The target is the citrate lyase acyl carrier protein from Lutibacter, or possibly one domain of it: MEIIRKSQSGSFESSDIIILIEPVEPNSGRNIDIDSSVMLEYGTTIKELIISKLDSYNISDIHLIAKDKGALELTINARLETAIKRACNIQKATMA

The starting binder is a nanobody, numbered straight along its chain: QVQLVESGGGLVQAGASLRLSCAASGSIDSVSPYLMGWYRQAPGKQRELVAAITVMIDRTNYADSVKGRFTISRDRAKNMVYLQMNSLKPEDTAVYYCNFFYRYGGGLEESWGQGTQVTVSS

Computed backbone of the complex, before any changes:
């Protein structure tokens, strides 16, 4: 999949995470910026979840910004899924 | 880092309007903002979101308690953010804070203003 448009998922509420995505030039690689209230320990977990999700979609070129307010891993995965699908070619995705 | 200065607060009667402004200064030319917003904190309560702009997609979000009454906007050229507050109620009484979440150099940063008091008398 390719990132072809800007997108957002998540909310400003506690126990949620905001995911912002924007396209980069081909072959620019992954730029992943994470802000979390528990950054020292939870930041590594968030990064691993992001990388795993990007790998599953074969996304090589992306700028992704995550602003976490203590989201659970299930919430992080759901927000990543939504933001990625919104940022990719929607005609390839059959369901919302 | 940017410095944020709020203005436009004051004492008004219920049903009145106010417009808050937030001006950014400092390292403005080196800043790439992602989120800009207004939060408020009443005595004895936690700080809560009032309104926000996701700059990348120009999307606004509002707390349920202010939908239809408040409007957030910005001046892109001047890095200013506004909050138009209409039909003010006593429960809107709080200190209002401006917040920017942005990239500065190679990292993410967050700045808060010192706050402006809004008091709505019944």
């Amino acid at each position: 999949m390719e990132i072809i448009r800007k997108s957002q998922s998540g909310s400003f509420e506690s126990s949620d995470i905001i995911i912002l995505i924007e396209p980069v030039e081909p072959n620019s690689g992954r730029n992943i910026d994470i802000d979390s209230s528990v950054m020292l320990e939870y930041g590594t977990t968030i990064k691993e979840l992001i990388i795993s999700k990007l790998d599953s979609y074969n996304i090589s070129d992306i700028h992704l910004i995550a602003k976490d307010k203590g989201a659970l891993e299930l919430t992080i995965n759901a927000r990543l899924e939504t933001a990625i699908k919104r940022a990719c070619n929607i005609q390839k995705a059959t369901m919302a | 880092q940017v410095q944020l200065v709020e203005s436009g607060g004051g004492l008004v009667q219920a049903g009145a309007s106010l417009r808050l402004s937030c001006a950014a200064s400092g390292s403005i030319d080196s800043v790439s903002p992602y989120l800009m917003g207004w939060y408020r904190q009443a005595p004895g309560k936690q700080r809560e979101l009032v309104a926000a702009i996701t700059v990348m997609i120009d999307r606004t979000n509002y707390a349920d308690s202010v939908k239809g009454r408040f409007t957030i906007s910005r001046d892109r050229a001047k890095n200013m953010v506004y909050l138009q507050m209409n039909s003010l109620k006593p429960e809107d009484t709080a200190v209002y804070y401006c917040n920017f979440f942005y990239r500065y150099g190679g990292g993410l940063e967050e700045s808060w203003g010192q706050g402006t008091q809004v008091t709505v008398s019944s």

Every structure and binding outcome here comes from prediction, and none has been measured.

## Mutant 1: position 54

Does changing the binder's threonine 54 to isoleucine favour or disfavour binding? It is predicted to favour it.

Thr54, in the CDR2 loop, packs against the target's Gln8 and hydrogen-bonds to it. Isoleucine gives up the bond but keeps the packing and reaches the target's Phe12, while the binder's Ile57 picks up Ser7. Added nonpolar contact probably outweighs the lost bond. This mutant becomes the reference, the design that is built on until another beats it.

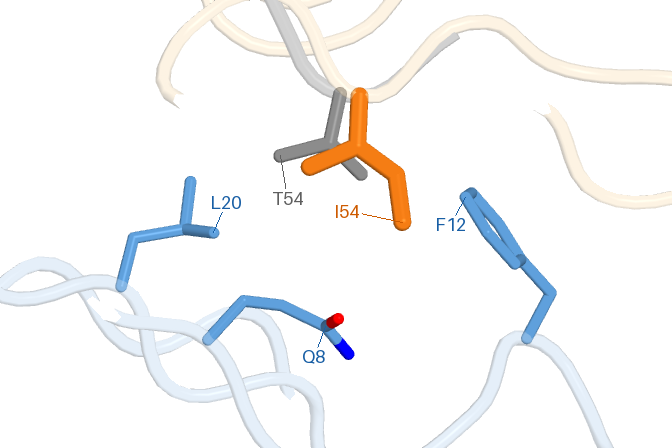
Threonine 54 to isoleucine, with the old side chain gray, the new one orange and the target's Gln8, Phe12 and Leu20 blue. Dashes in these pictures mark polar contacts in a single prediction; the text counts only contacts that most of the models share.

## Mutant 2: positions 56 and 57

Do methionine 56 to alanine and isoleucine 57 to alanine together bring about stronger binding? No, predicted binding weakens sharply.

In the reference, Met56 lies against the target's Leu20 and Glu22, and Ile57 against its Lys6, Ser7 and Gln8. The mutant cannot be placed reliably on the target. Alanines are probably too short to cover this surface, though either substitution could be responsible.

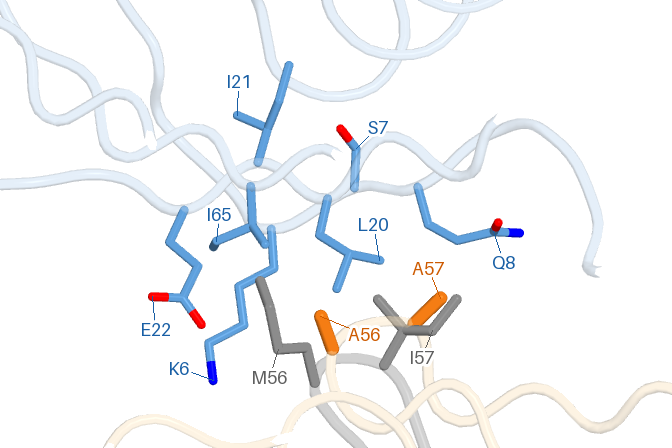
Methionine 56 and isoleucine 57 to alanine, near the target's Lys6, Gln8, Leu20 and Glu22.

## Mutant 3: position 34

With tyrosine 34 changed to arginine, is the nanobody a tighter or a looser binder? Much looser, the model predicts.

Tyr34, in CDR1, rests on the target's Leu20 and Ile65. With arginine, no dependable complex emerges. These hydrophobic side chains suit an aromatic ring and would offer little to a charge buried against them.

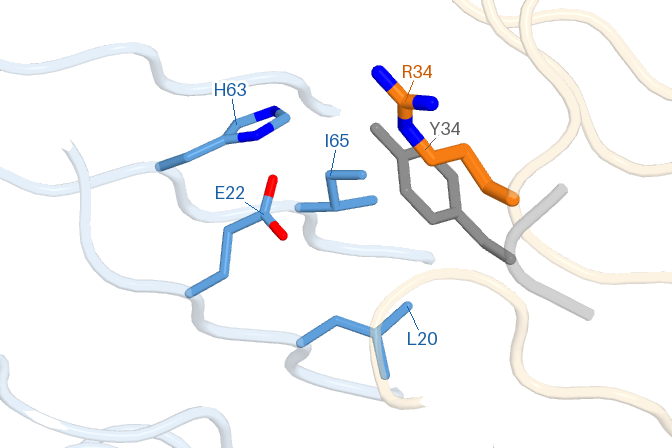
Tyrosine 34 to arginine, near the target's Leu20, Glu22, His63 and Ile65.

## Mutant 4: positions 32 and 57

Does combining serine 32 to arginine with isoleucine 57 to valine help or hinder binding? It is predicted to help.

Ser32, in CDR1, has no consistent partner. Arginine forms a salt bridge with the target's Glu22, although it also nears the positive Lys6. Val57 keeps isoleucine's contacts with the target's Lys6, Ser7 and Gln8. The salt bridge is a plausible source of the gain, but neither substitution is tested alone. Both join Ile54 in the new reference.

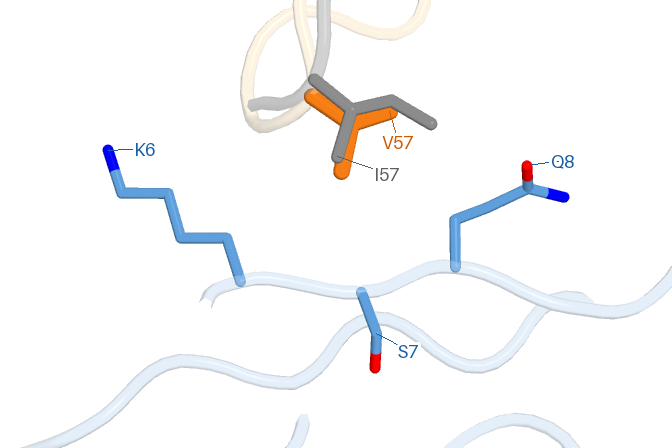
Isoleucine 57 to valine, beside the target's Lys6, Ser7 and Gln8.

## Mutant 5: position 57

Does valine 57 to arginine strengthen binding? No, computed binding falls far below that of the reference.

Valine fits along the target's Lys6, Ser7 and Gln8, whereas arginine touches only Lys6. The binder's Tyr34 gains contact with the target's His63, without making up the loss. A long, positive side chain seems a poor substitute for a compact, branched one, especially beside a lysine.

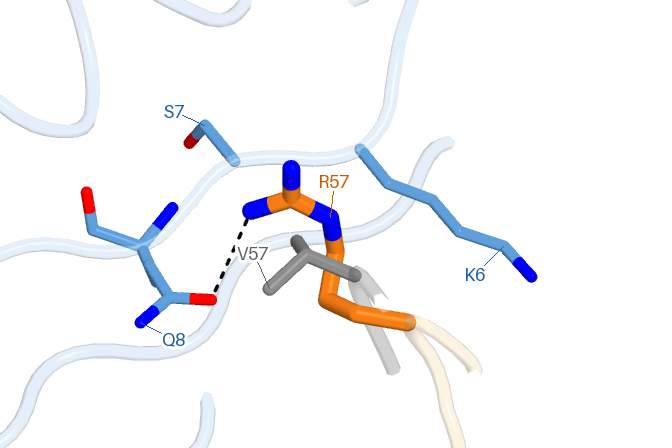
Valine 57 to arginine, beside the target's Lys6, Ser7 and Gln8.

## Mutant 6: position 108

Does leucine 108 to valine make a tighter or a looser binder? A far looser one, by prediction.

Leu108, in CDR3, packs against the target's Asp33, Ile34, Asp35 and Ile65. Valine is also hydrophobic, yet the model finds no convincing placement for this mutant. Being shorter and branched nearer the backbone, valine probably cannot fill the same space.

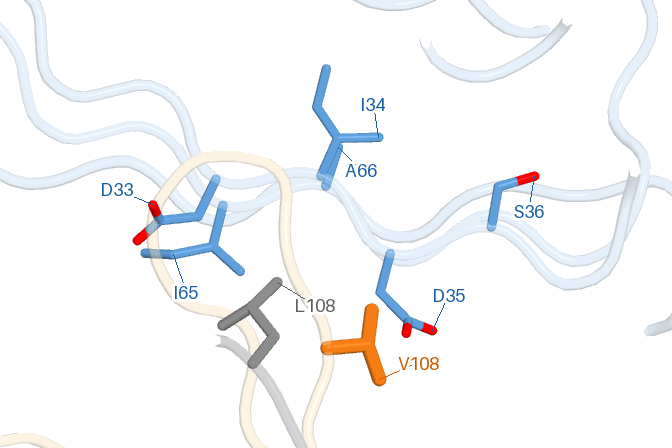
Leucine 108 to valine, laid onto the reference pose near the target's Asp33, Ile34, Asp35 and Ile65.

## Mutant 7: position 101

Is binding favoured or disfavoured by phenylalanine 101 to glutamine? It is strongly disfavoured in the prediction.

Phe101, also in CDR3, lies against the target's Asp35, Ile65 and Lys67. Glutamine might seem a match for the charged residues, but the binding pose becomes uncertain. The flat ring probably matters for covering Ile65 and the hydrocarbon stem of Lys67.

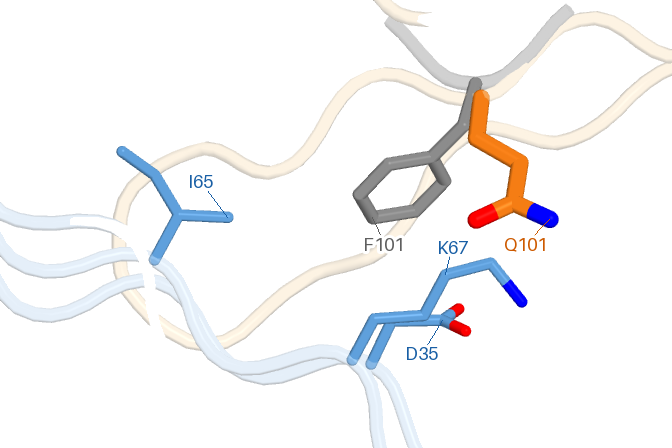
Phenylalanine 101 to glutamine, laid onto the reference pose near the target's Asp35, Ile65 and Lys67.

## Mutant 8: positions 59 and 108

Does stronger binding result from arginine 59 to phenylalanine plus leucine 108 to serine? No, modelled binding is much weaker.

Arg59, in CDR2, has no lasting contact in the reference, while Leu108 sits on the target's Asp33 to Asp35 stretch and Ile65. No reliable pose remains. Given the valine result, small, polar serine could explain this, but the effect of Phe59 is unknown.

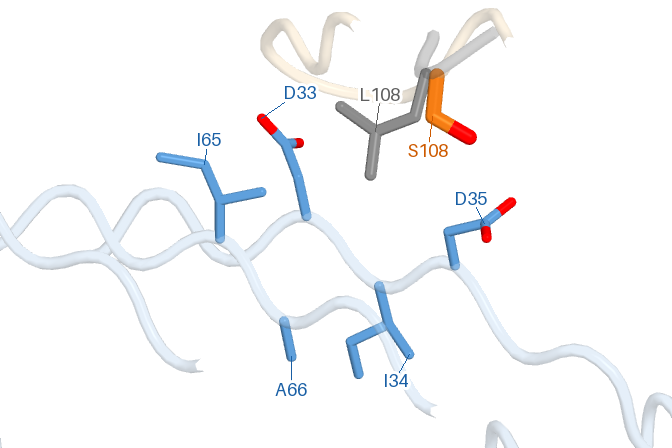
Leucine 108 to serine, laid onto the reference pose near the target's Asp33, Ile34, Asp35 and Ile65.

## Mutant 9: position 54

Is the isoleucine 54 to proline mutant tighter or looser than the reference? It is expected to be far looser.

Ile54 spans the target's Gln8 and Phe12, and with proline the model cannot settle on a complex. Proline has less reach, restricts the backbone and lacks an amide hydrogen, so it may both lose packing and distort CDR2.

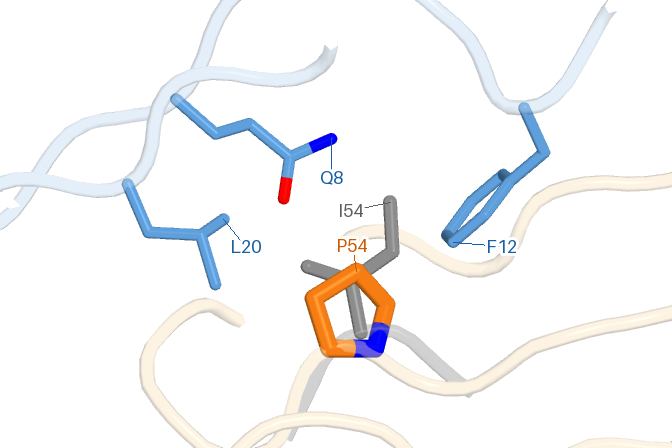
Isoleucine 54 to proline, near the target's Gln8, Phe12 and Leu20.

## Mutant 10: positions 57 and 59

Do valine 57 to alanine and arginine 59 to serine favour or disfavour binding? Together they are predicted to disfavour it heavily.

Where valine covers the target's Lys6, Ser7 and Gln8, alanine only grazes Gln8. Ser59 hydrogen-bonds to that glutamine, which Arg59 does not. Elsewhere, the binder's Leu35 gains the target's Ile18, but Leu108 loses Ile34 and Asp35. The lost packing apparently outweighs the gains, although the two substitutions cannot be separated.

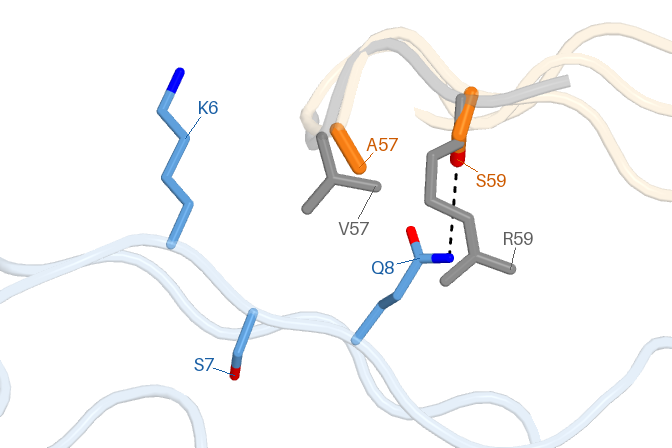
Valine 57 to alanine and arginine 59 to serine, near the target's Lys6, Ser7 and Gln8.

## Mutant 11: position 34

Does tyrosine 34 to valine improve binding? No, predicted binding weakens.

Valine keeps the target's Ile65 but loses Leu20. The binder's CDR2 contacts shift too: Ile54 trades the target's Gln8 for Leu20, and Met56 gains Ile65 and swaps packing on Lys6 for a backbone hydrogen bond. The penalty is milder than with arginine, suggesting that hydrophobicity does part of tyrosine's job and size does the rest.

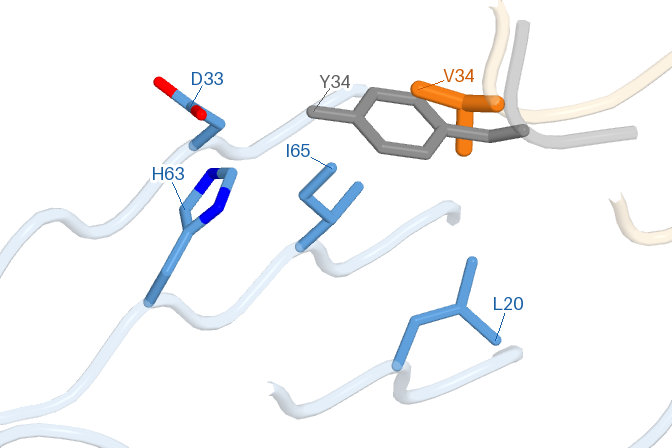
Tyrosine 34 to valine, near the target's Leu20, Asp33, His63 and Ile65.

## Mutant 12: positions 35 and 52

Do leucine 35 to serine and alanine 52 to lysine give a tighter or a looser binder? A much looser one, as modelled.

Leu35 in CDR1 and Ala52 in CDR2 both touch the target's Phe12, and Leu35 also meets its Lys67. The mutant has no trustworthy pose. Serine removes hydrophobic surface and lysine adds bulk and charge, so either could spoil the fit around Phe12.

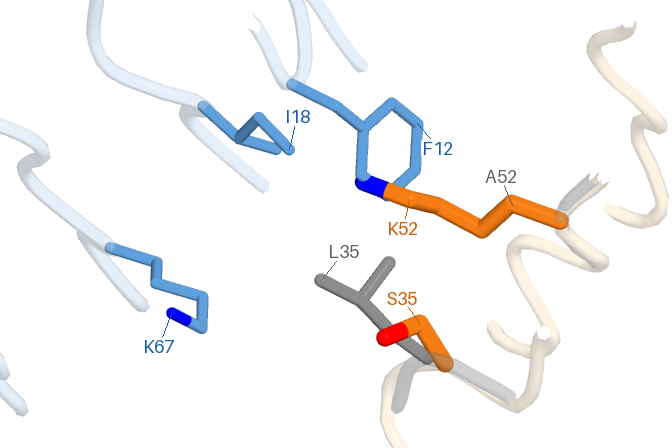
Leucine 35 to serine and alanine 52 to lysine, laid onto the reference pose near the target's Phe12, Ile18 and Lys67.

## Mutant 13: positions 34 and 101

Does pairing tyrosine 34 to arginine with phenylalanine 101 to proline help or hinder binding? It is predicted to hinder it greatly.

Both original rings touch the target's Ile65, with Tyr34 extending to Leu20 and Phe101 to Asp35 and Lys67. Without them, no clear binding arrangement is found. Arg34 is already damaging by itself in mutant 3, so this says little about proline.

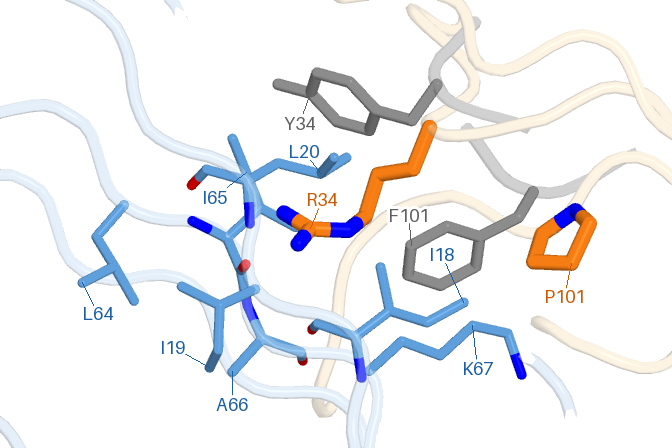
Tyrosine 34 to arginine and phenylalanine 101 to proline, laid onto the reference pose near the target's Leu20, Ile65 and Lys67.

## Mutant 14: position 34

Does tyrosine 34 to arginine alone strengthen binding now that the reference carries Arg32 and Val57? No, computed binding again drops steeply.

Tyr34 still rests on the target's Leu20 and Ile65, and replacing it again leaves the pose unresolved. The same result in both backgrounds points to a mismatch between arginine and this hydrophobic patch.

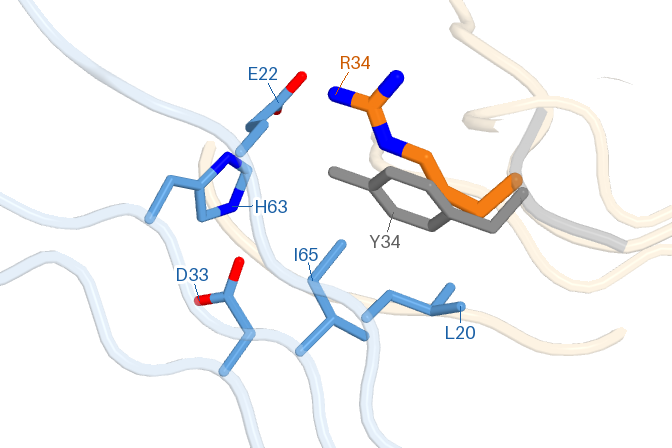
Tyrosine 34 to arginine, near the target's Leu20, Asp33, His63 and Ile65.

## Mutant 15: position 57

Is the nanobody tighter or looser with valine 57 changed to proline? Far looser, the prediction says.

Proline keeps the target's Lys6 but no longer packs on Ser7 or Gln8. The backbone at binder positions 56 and 57 now hydrogen-bonds to Gln8, and Arg59 packs against it. The binder's Leu35 gains the target's Ile18, while Met56 loses Ile21. With so much gained, the contacts alone do not explain the large drop, though proline may strain the loop.

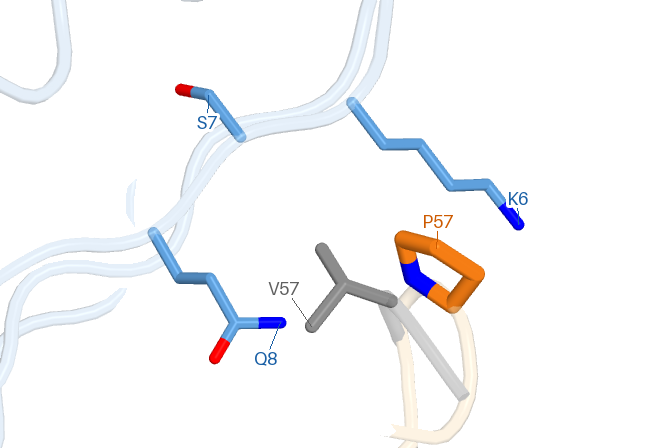
Valine 57 to proline, beside the target's Lys6, Ser7 and Gln8.

## Mutant 16: positions 52 and 108

Do alanine 52 to leucine and leucine 108 to tyrosine favour or disfavour binding? They disfavour it strongly, according to the model.

Ala52 touches the target's Phe12, and Leu108 its Asp33 to Asp35 stretch and Ile65. With both enlarged, the binder finds no convincing position. Crowding at either site is plausible, and it may be that Leu108 fits too closely to grow or shrink.

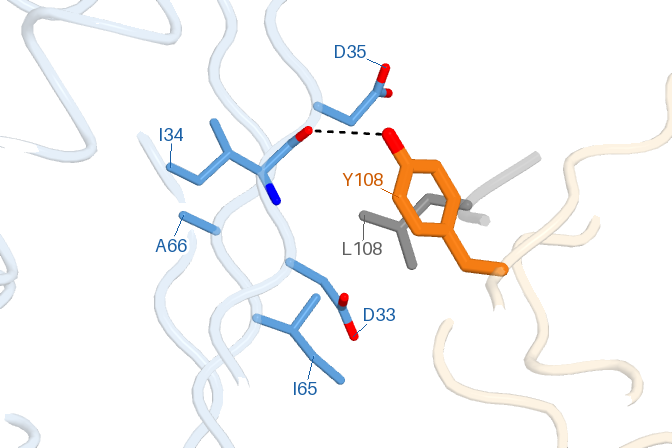
Leucine 108 to tyrosine, near the target's Asp33, Ile34, Asp35 and Ile65.

## Mutant 17: positions 32 and 54

Do arginine 32 to phenylalanine and isoleucine 54 to phenylalanine bring about stronger binding? No, much weaker binding is predicted.

Phe32 loses the salt bridge to the target's Glu22 and finds no stable partner. Phe54 keeps the target's Gln8 and Phe12 and adds Ile18, while the binder's Arg103 gains a hydrogen bond to His63. However, the binder's Met56, Val57 and Asn61 lose the target's Ile21, Lys6 and Phe12, respectively. The missing salt bridge, a ring that displaces its neighbours, or both could be the cause.

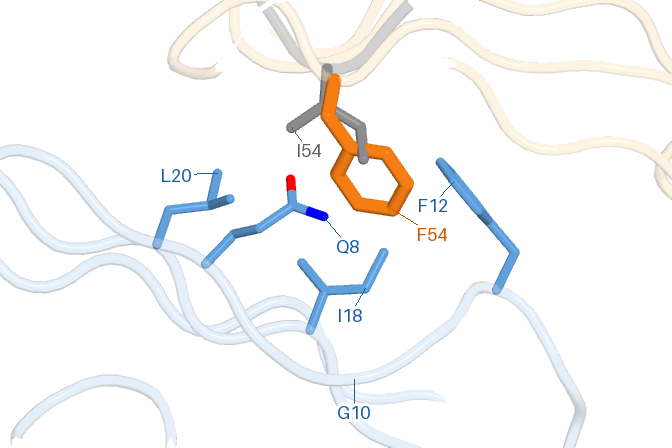
Isoleucine 54 to phenylalanine, near the target's Gln8, Phe12, Ile18 and Leu20.

## What the target asks of a binder

The best design is mutant 4, which carries serine 32 to arginine, threonine 54 to isoleucine and isoleucine 57 to valine. Its interface is modelled with confidence, and it is predicted to bind far better than the start.

Its sequence is: QVQLVESGGGLVQAGASLRLSCAASGSIDSVRPYLMGWYRQAPGKQRELVAAIIVMVDRTNYADSVKGRFTISRDRAKNMVYLQMNSLKPEDTAVYYCNFFYRYGGGLEESWGQGTQVTVSS

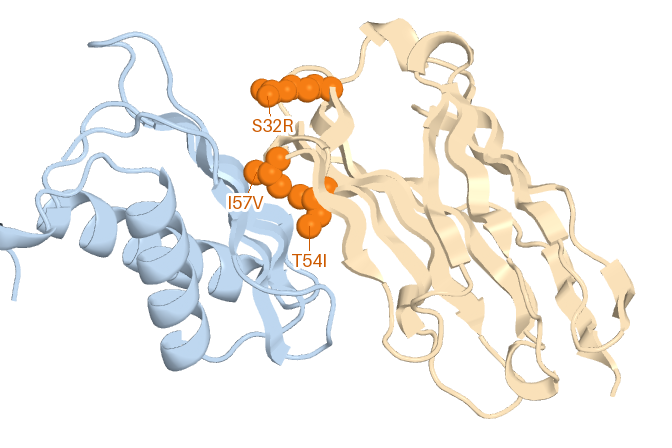
The final complex, with the target pale blue, the binder pale orange and the side chains that differ from the start as orange spheres.

The predictions favour close-fitting, largely hydrophobic side chains across the target's strands. The target's Leu20 and Ile65 call for the binder's aromatic Tyr34, with Phe101 and Leu108 covering the Ile65 region. The target's Phe12 is surrounded by the binder's Leu35, Leu49, Ala52, Ile54 and Asn61, and isoleucine is the preferred choice among those tried at 54. The target's Lys6 to Gln8 stretch suits valine or isoleucine at binder position 57, with Met56 reaching across to Leu20 and Glu22.

Charged binder residues sit best opposite a partner: Arg32 with the target's Glu22, Arg103 with Asp33 and Glu110 with Lys67, though none is tested alone. The predictions argue against arginine at binder positions 34 or 57, proline at 54 or 57, smaller or more polar replacements at 34, 101 and 108, and trading snug packing for a hydrogen bond.